Target, a DUF3168 domain-containing protein from Micrococcales: MTTGVGMYPSIGAATAAVKTAVHAAVISALAADPDGVEVAFGFVWPPPHLWDIVAVTSTRTTPGDGTVSPNRRRQMTVYQDLSVLSFRVTDDEQVVHDRAYAILAAIDEHLREDPTLDGAVLWVLSDDVASDGATTEEDAGQGRVCEIAVTYAAQIIVTR

Starting design, a 63-residue minibinder: SKEAAEAFEKAAQKMPEEYRELARALFRKLKREGKLSPLQSAALRYAASLVMTPEEIEEVLNS

Backbone model:
Amino acid sequence: MTTGVGMYPSIGAATAAVKTAVHAAVISALAADPDGVEVAFGFVWPPPHLWDIVAVTSTRTTPGDGTVSPNRRRQMTVYQDLSVLSFRVTDDEQVVHDRAYAILAAIDEHLREDPTLDGAVLWVLSDDVASDGATTEEDAGQGRVCEIAVTYAAQIIVTR
Amino acid sequence: SKEAAEAFEKAAQKMPEEYRELARALFRKLKREGKLSPLQSAALRYAASLVMTPEEIEEVLNS
Repeated sequence: MTTGVGMYPSIGAATAAVKTAVHAAVISALAADPDGVEVAFGFVWPPPHLWDIVAVTSTRTTPGDGTVSPNRRRQMTVYQDLSVLSFRVTDDEQVVHDRAYAILAAIDEHLREDPTLDGAVLWVLSDDVASDGATTEEDAGQGRVCEIAVTYAAQIIVTR
Repeated sequence: SKEAAEAFEKAAQKMPEEYRELARALFRKLKREGKLSPLQSAALRYAASLVMTPEEIEEVLNS
């Protein structure tokens, strides 16, 4: 044992570790999904042939909790972006809306059960959620897309 | 443009079935709204890459 919970020797190490931990947590959260969800590390293509996708995308690190002190180990916030996309051949936008938010809910439930991401972070919380629907009234029955963009804020400590 | 839409539809008919409807939906969204999210753009571009050259993709999606 060489490090404590959420502790890293550098900003770069913390940033890389959080993306990896969030990706692993999403895989775990969705492993039992009966329809299957593609979980991507970044925008990795080619995707499988699934119409439900979660992409663990951009990561950035900033000073955390509003306090930066040379007298303390540096607590920092890693922001991890994630996109949930569902597509169905349907005229009913609520079908894709409900599916996308059910996927997000499963991820959020998993994070609540393991807020430290198996010791990778001090804690993780959701920070921002926005959704976008793709509809075309003229082509009813051709398909609808719902995409949710969410950002998780994870607290970590940089020891140097 | 009309030419871009016709070229896209011809290409879409050659796409694997599982991608065809998603690609059509994303193309229509792109033309209606003028933009796609990064994930939507990647999905559309992947589907297009199965049946179109990079040059054709840029010509069709940007016109």

The site comprises a proline-rich target loop from F43 to W51, a sheet surface that includes L85, F87, V145 and E147, and an acidic stretch around D132 to D139. The binder meets it with helix 2, helix 3 and the loop between them. All structures and outcomes here are computed, and none has been tested experimentally. Each round mutates the incumbent, the best design so far.

Round 1 makes Q40->R, which likely loses on binding against the starting design. Binder Q40, in helix 3, hydrogen-bonds to target E147. Arginine could in principle pair with that carboxylate, but the variant has no reliable pose, so charge complementarity alone appears insufficient.

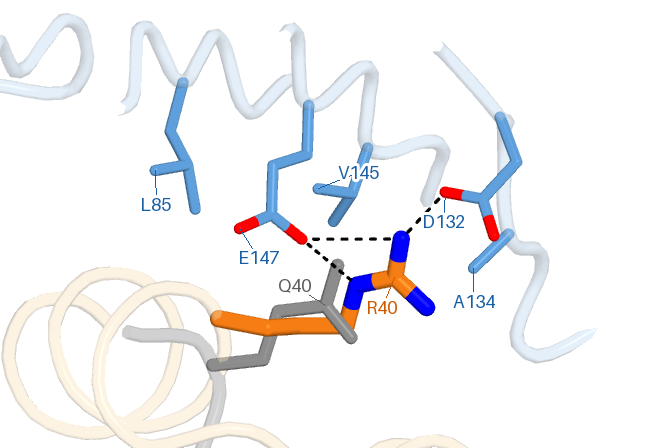
Q40->R near target L85, V145 and E147, with the old side chain gray, the new one orange and target residues blue. Each close-up shows one of several predicted models, with close polar atoms joined by dashes; the text follows the consensus of the predictions, so the two can differ.

In round 2, L26->A + K29->E lowers predicted affinity. In helix 2, L26 only grazes target V145, while K29 forms a salt bridge with target D132. The variant cannot be placed with confidence. Repulsion between glutamate and D132 is a plausible cause, though the smaller residue at 26 may also contribute.

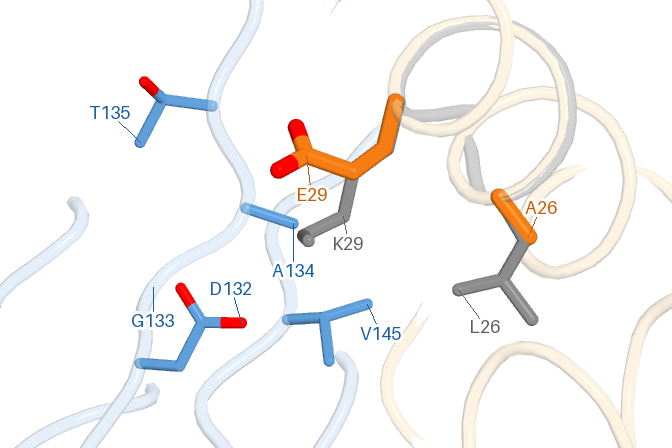
L26->A + K29->E, laid onto the incumbent's pose, near target D132, A134 and V145.

The round 3 variant, E18->L + L22->I + R28->M + A42->L, should bind less tightly than the incumbent. It alters residues lying against target H49, F87 and W45, and removes the charge that binder R28 pairs with target D139. No dependable pose emerges, and no single mutation can be blamed.

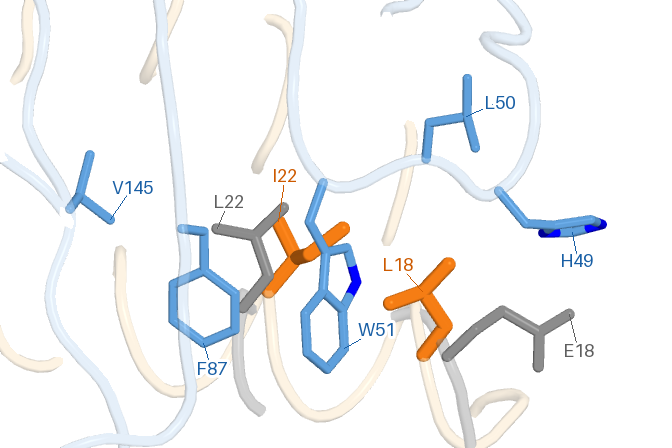
E18->L + L22->I, laid onto the incumbent's pose, near target H49, W51 and F87.

Against the incumbent, E18->D + Q40->N likely loses on binding in round 4. Both mutations keep the functional group but shorten the side chain by one carbon. The placement is again uncertain, perhaps because binder residues 18 and 40 fall short of target H49 and E147, respectively.

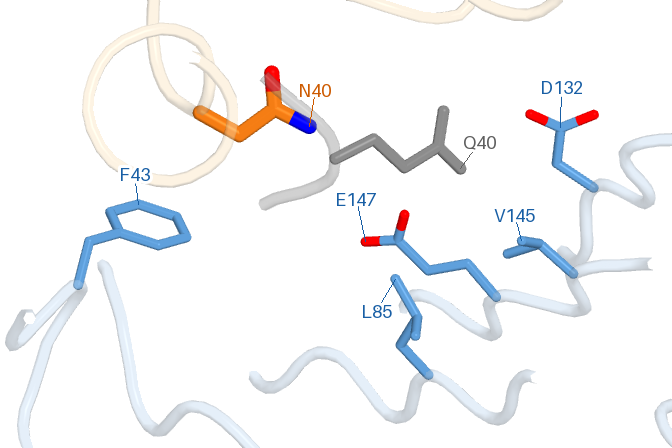
Q40->N, laid onto the incumbent's pose, near target L85, V145 and E147.

Round 5 makes Y46->A, and predicted affinity rises. The helix 3 tyrosine lies across target W45, P46 and P47, and alanine retains W45 and P47. Binder Y19 loses a hydrogen bond to the target P48 backbone, but binder A25 now reaches target F87 and binder L50 reaches target P47. A small side chain seems to let the helices seat better. This variant becomes the incumbent.

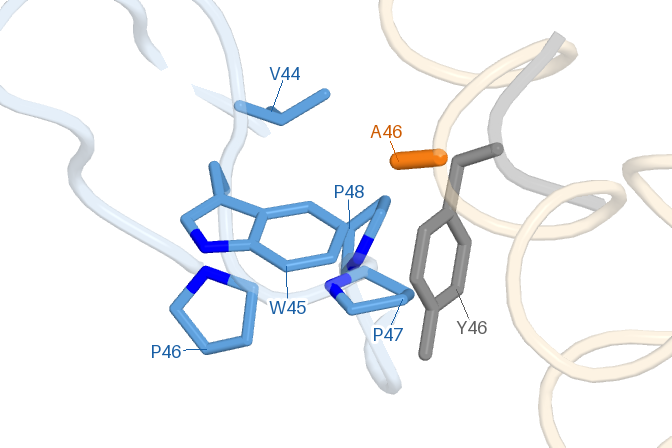
Y46->A beside target W45, P46 and P47.

The round 6 variant, P38->I + Q40->R + A46->W + L50->I, should bind far less tightly, and its pose is unresolved. These helix 3 positions contact target F43, E147, W45 and P47. The set repeats the unfavorable arginine and restores bulk at 46, although the individual effects are not separable.

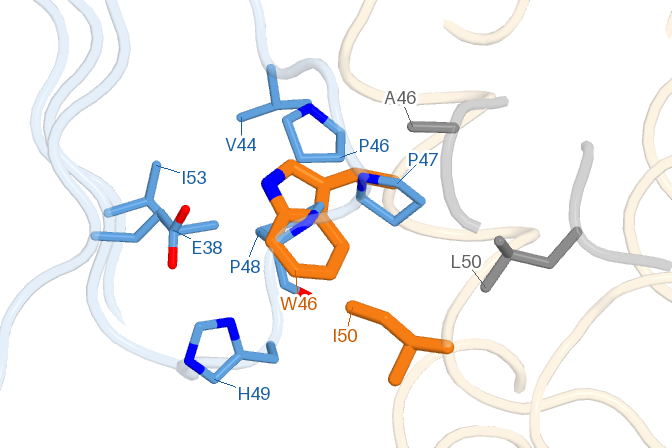
A46->W + L50->I, laid onto the incumbent's pose, near target P46, P47 and P48.

In round 7, A25->F + A42->S likely wins on binding. In helix 2, A25 touches only target F87, whereas phenylalanine also covers T136, G143, R144 and V145, apparently filling open space. In helix 3, serine keeps the contact with target F43 and adds a hydrogen bond to the target V44 backbone. Binder L22 also gains target W51. Either mutation may account for the gain, and both are carried forward.

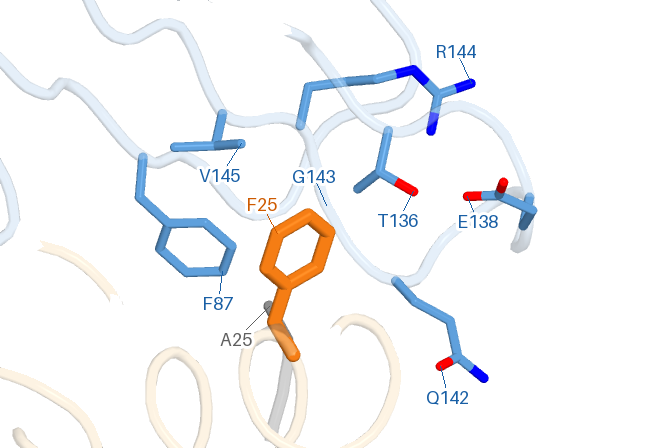
A25->F among target F87, T136, G143, R144 and V145.

With F25->L in round 8, predicted affinity falls. Leucine touches much the same target patch, exchanging T136 for E137. Binder R28 gains a salt bridge to target D139, but binder E21 and L22 lose target W51 and binder L39 loses target I53. The broad aromatic ring probably supports the wider interface better than a branched aliphatic group.

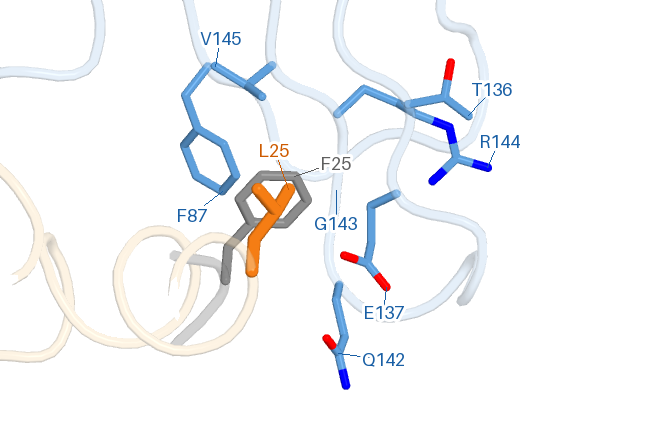
F25->L near target F87, E137, G143 and V145.

The round 9 variant, Q40->M + A43->M, should bind more tightly than the incumbent. M40 gives up the hydrogen bond to target E147 and instead rests against L85, V145 and E147. Binder residue 43, scarcely in contact as alanine, now reaches target V44, I53 and L85. Long, flexible, nonpolar side chains seem to suit this largely hydrophobic surface. Binder R32 also gains a salt bridge to target E137, and both methionines are kept.

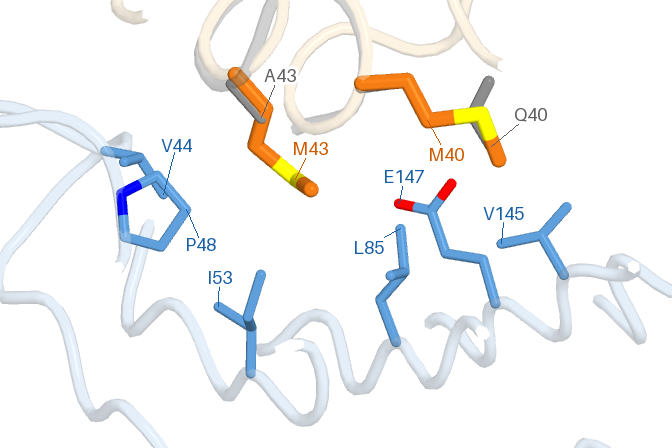
Q40->M + A43->M against target V44, I53, L85, V145 and E147.

In round 10, M40->L + S42->I likely loses on binding by a wide margin. The shorter leucine retains target L85 but not V145 or E147. Isoleucine still touches target F43 but has no hydroxyl for the V44 backbone. Helix 2 also loses packing against target P48, H49 and W51, so the disturbance appears to spread.

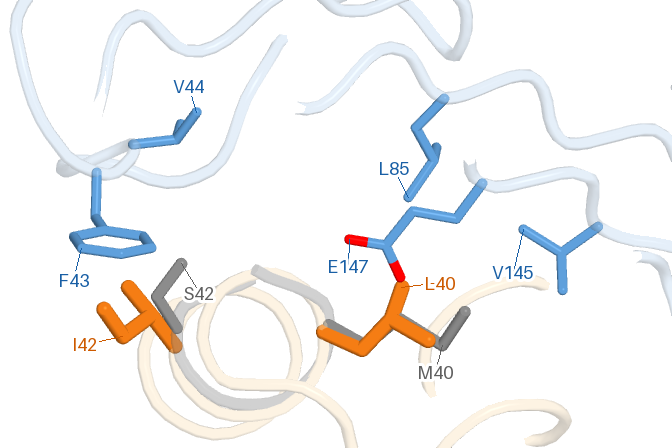
M40->L + S42->I near target F43, V44, L85 and V145.

Round 11 makes the reversion A46->Y, and predicted affinity drops. Tyrosine contacts target W45 and P46 in place of W45 and P47. Binder M43 gains target W45, but binder Y19 loses target H49 and binder E21 loses target W51. As in round 5, a large residue here seems to compromise the fit elsewhere.

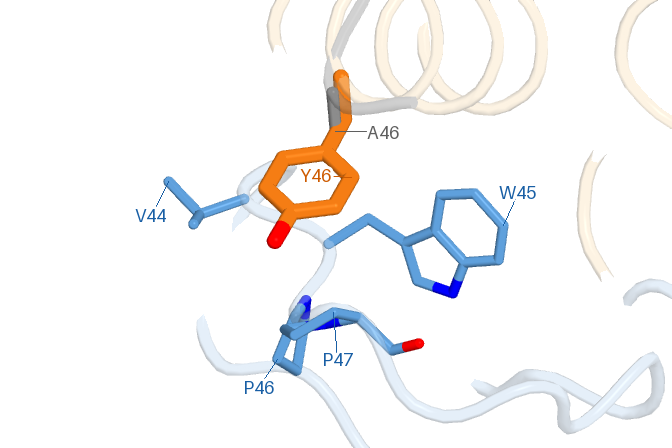
A46->Y beside target W45, P46 and P47.

The round 12 variant, E18->K + Y19->F + E21->D + A47->M, should bind more tightly. K18 keeps a hydrogen bond to target H49 but loses the backbone bond to W51. F19 stays against target P47 and H49 without tyrosine's hydrogen bonds, D21 keeps target W51 and V89, and M47 only brushes the target prolines. These contacts do not readily explain the gain. Elsewhere, binder R32 trades target E137 for E138, and binder L39 gains target V44. All four mutations pass into the incumbent.

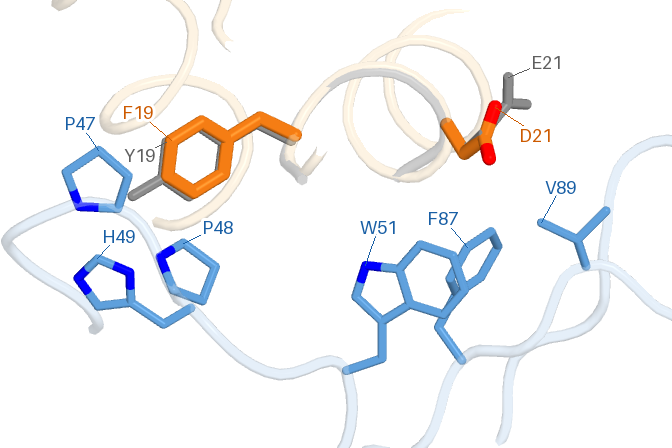
Y19->F + E21->D near target P47, H49, W51 and V89.

Against this incumbent, F19->E + L22->F + S42->D + A46->D likely loses on binding in round 13. E19 gives up the ring's packing on target P47 and H49, and D42 lacks the hydrogen bond to the target V44 backbone. F22 and D46 keep their predecessors' partners, while binder R32 loses target E138. Placing three carboxylates along a mostly nonpolar loop is probably costly, since they must shed water without a compensating charge.

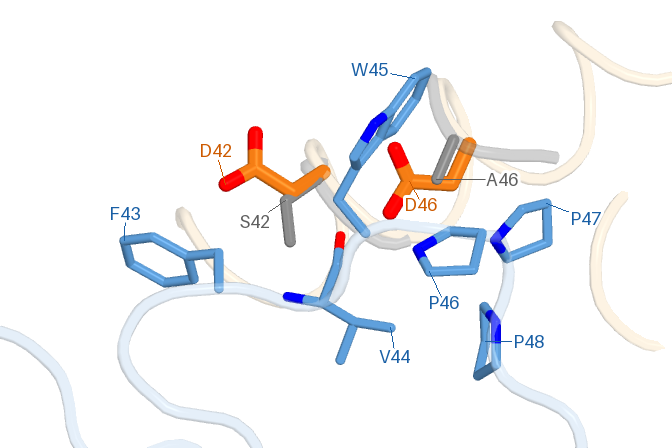
S42->D + A46->D beside target F43, V44, W45 and P47.

In round 14, F25->N + R32->S sharply lowers predicted affinity. Asparagine touches target F87 and hydrogen-bonds to the G143 backbone, but leaves D139, R144 and V145. Serine in helix 2 makes no stable contact, whereas R32 forms salt bridges with target E138 and D139. A new bridge from binder K29 to target D132 evidently does not compensate.

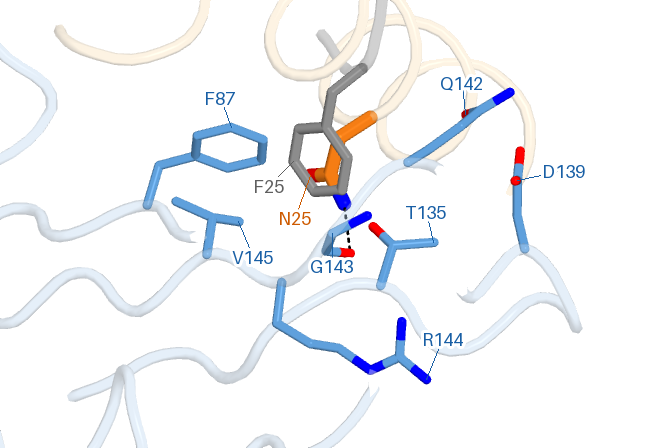
F25->N near target F87, G143, R144 and V145.

The round 15 variant, F25->L + R32->Q, should bind less tightly than the incumbent. Leucine keeps all of the ring's partners except target D139, and neutral glutamine merely skims target T136. The loss is smaller than in round 14, consistent with leucine preserving nonpolar packing. Because F25->L is unfavorable by itself in round 8, the share due to R32 remains uncertain.

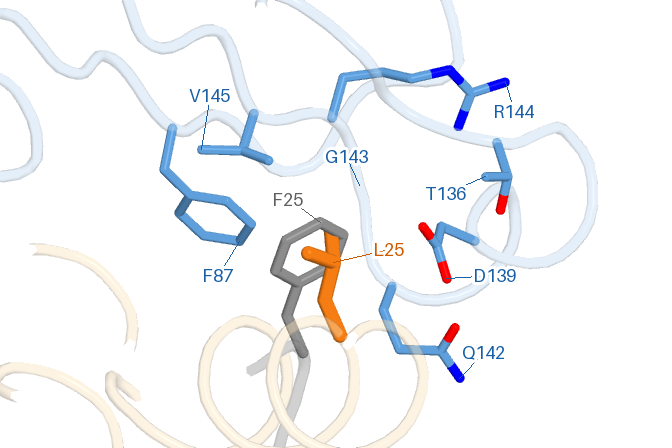
F25->L near target F87, D139, R144 and V145.

In round 16, S42->I + A46->Y likely loses heavily on binding. Tyrosine adds target P46 to its contacts, but the hydrogen bond to the target V44 backbone disappears, as do helix 2 contacts with target H49, W51 and E138. The drop exceeds that for A46->Y alone on an earlier incumbent, suggesting a further cost from replacing serine.

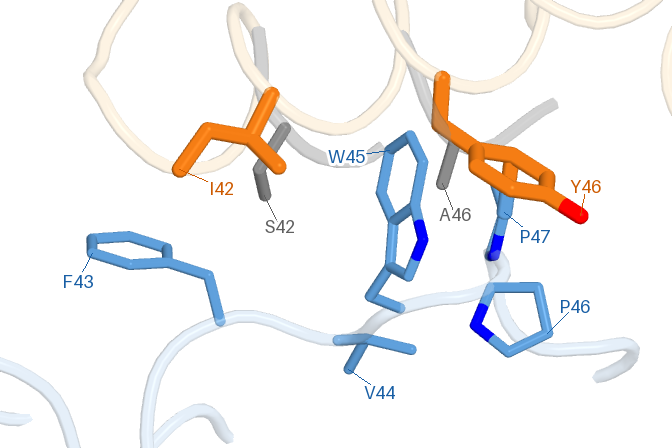
S42->I + A46->Y beside target F43, V44, W45 and P46.

Round 17 makes D21->Y + A46->L, and predicted affinity declines. Y21 keeps target V89 but exchanges W51 for F87, and L46 reaches the same W45 and P47 as alanine. Binder R32 loses target E138, and binder L39 loses target V44. Extra bulk at 46 again brings no evident benefit, although Y21 may share responsibility.

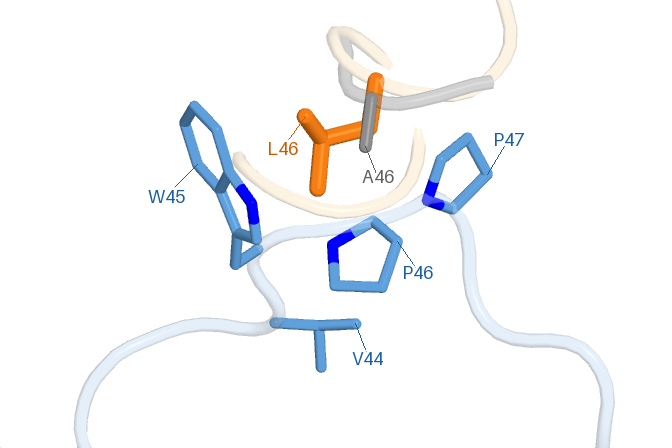
A46->L beside target V44, W45 and P47.

The round 18 variant, K18->G + M43->F, should bind far less tightly. G18 replaces the side-chain hydrogen bond to target H49 with a backbone bond to W51, and glycine may also destabilize helix 2. F43 on the binder keeps target P48 and I53 but loses V44 and L85, perhaps because a rigid ring cannot follow methionine's path.

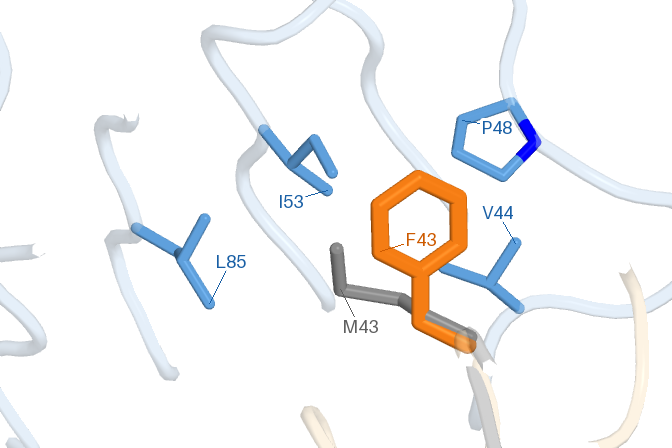
M43->F near target V44, P48, I53 and L85.

In round 19, S37->A likely loses on binding by a large margin. Binder S37, in the loop before helix 3, hydrogen-bonds to target E147. Removing only its hydroxyl leaves the complex without a trustworthy pose. This bond probably anchors the loop, and the serine may also stabilize the start of the helix.

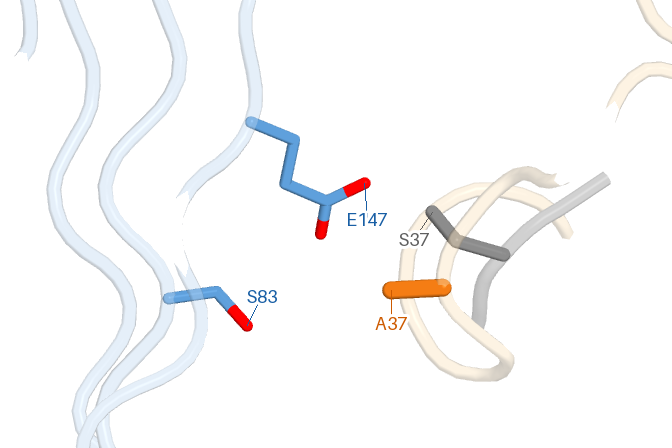
S37->A, laid onto the incumbent's pose, near target S83 and E147.

The best design overall is that of round 12, carrying E18->K + Y19->F + E21->D + A25->F + Q40->M + A42->S + A43->M + Y46->A + A47->M. It is predicted to bind far better than the start, and its interface is modelled with confidence.

Final design: SKEAAEAFEKAAQKMPEKFRDLARFLFRKLKREGKLSPLMSSMLRAMASLVMTPEEIEEVLNS

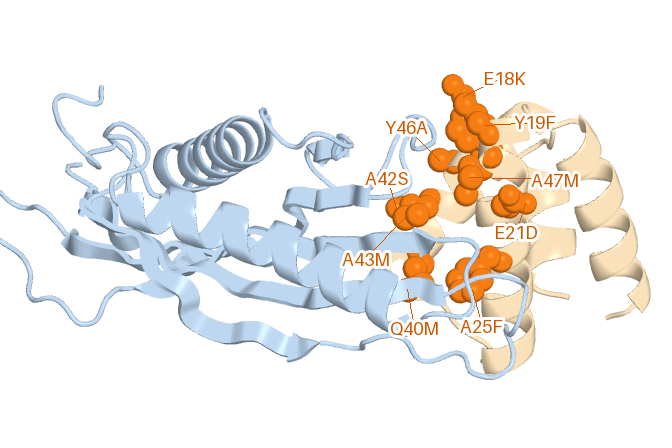
The final complex, with the target pale blue, the binder pale orange and side chains that differ from the start as orange spheres.

For this target, the predictions favor a nonpolar center bordered by well-placed polar groups. Single mutations give the firmest evidence: a hydroxyl at binder position 37 for target E147, an aromatic ring at 25 for target F87 and V145, and a small residue at 46 against target W45 and P47.

Grouped mutations further support flexible methionines at binder positions 40 and 43 around target L85, serine at 42 for the target V44 backbone, and a positive charge at 32 for target E138 and D139. Binder F19, L22 and L39 supply additional nonpolar packing, though their individual contributions are not isolated. The predictions disfavor bulk at 46, a smaller residue at 25, arginine at 40 and loss of the hydroxyl at 37. Less certainly, they also disfavor isoleucine at 42, a rigid ring at 43, and added acidic residues facing either the proline-rich loop or target D132.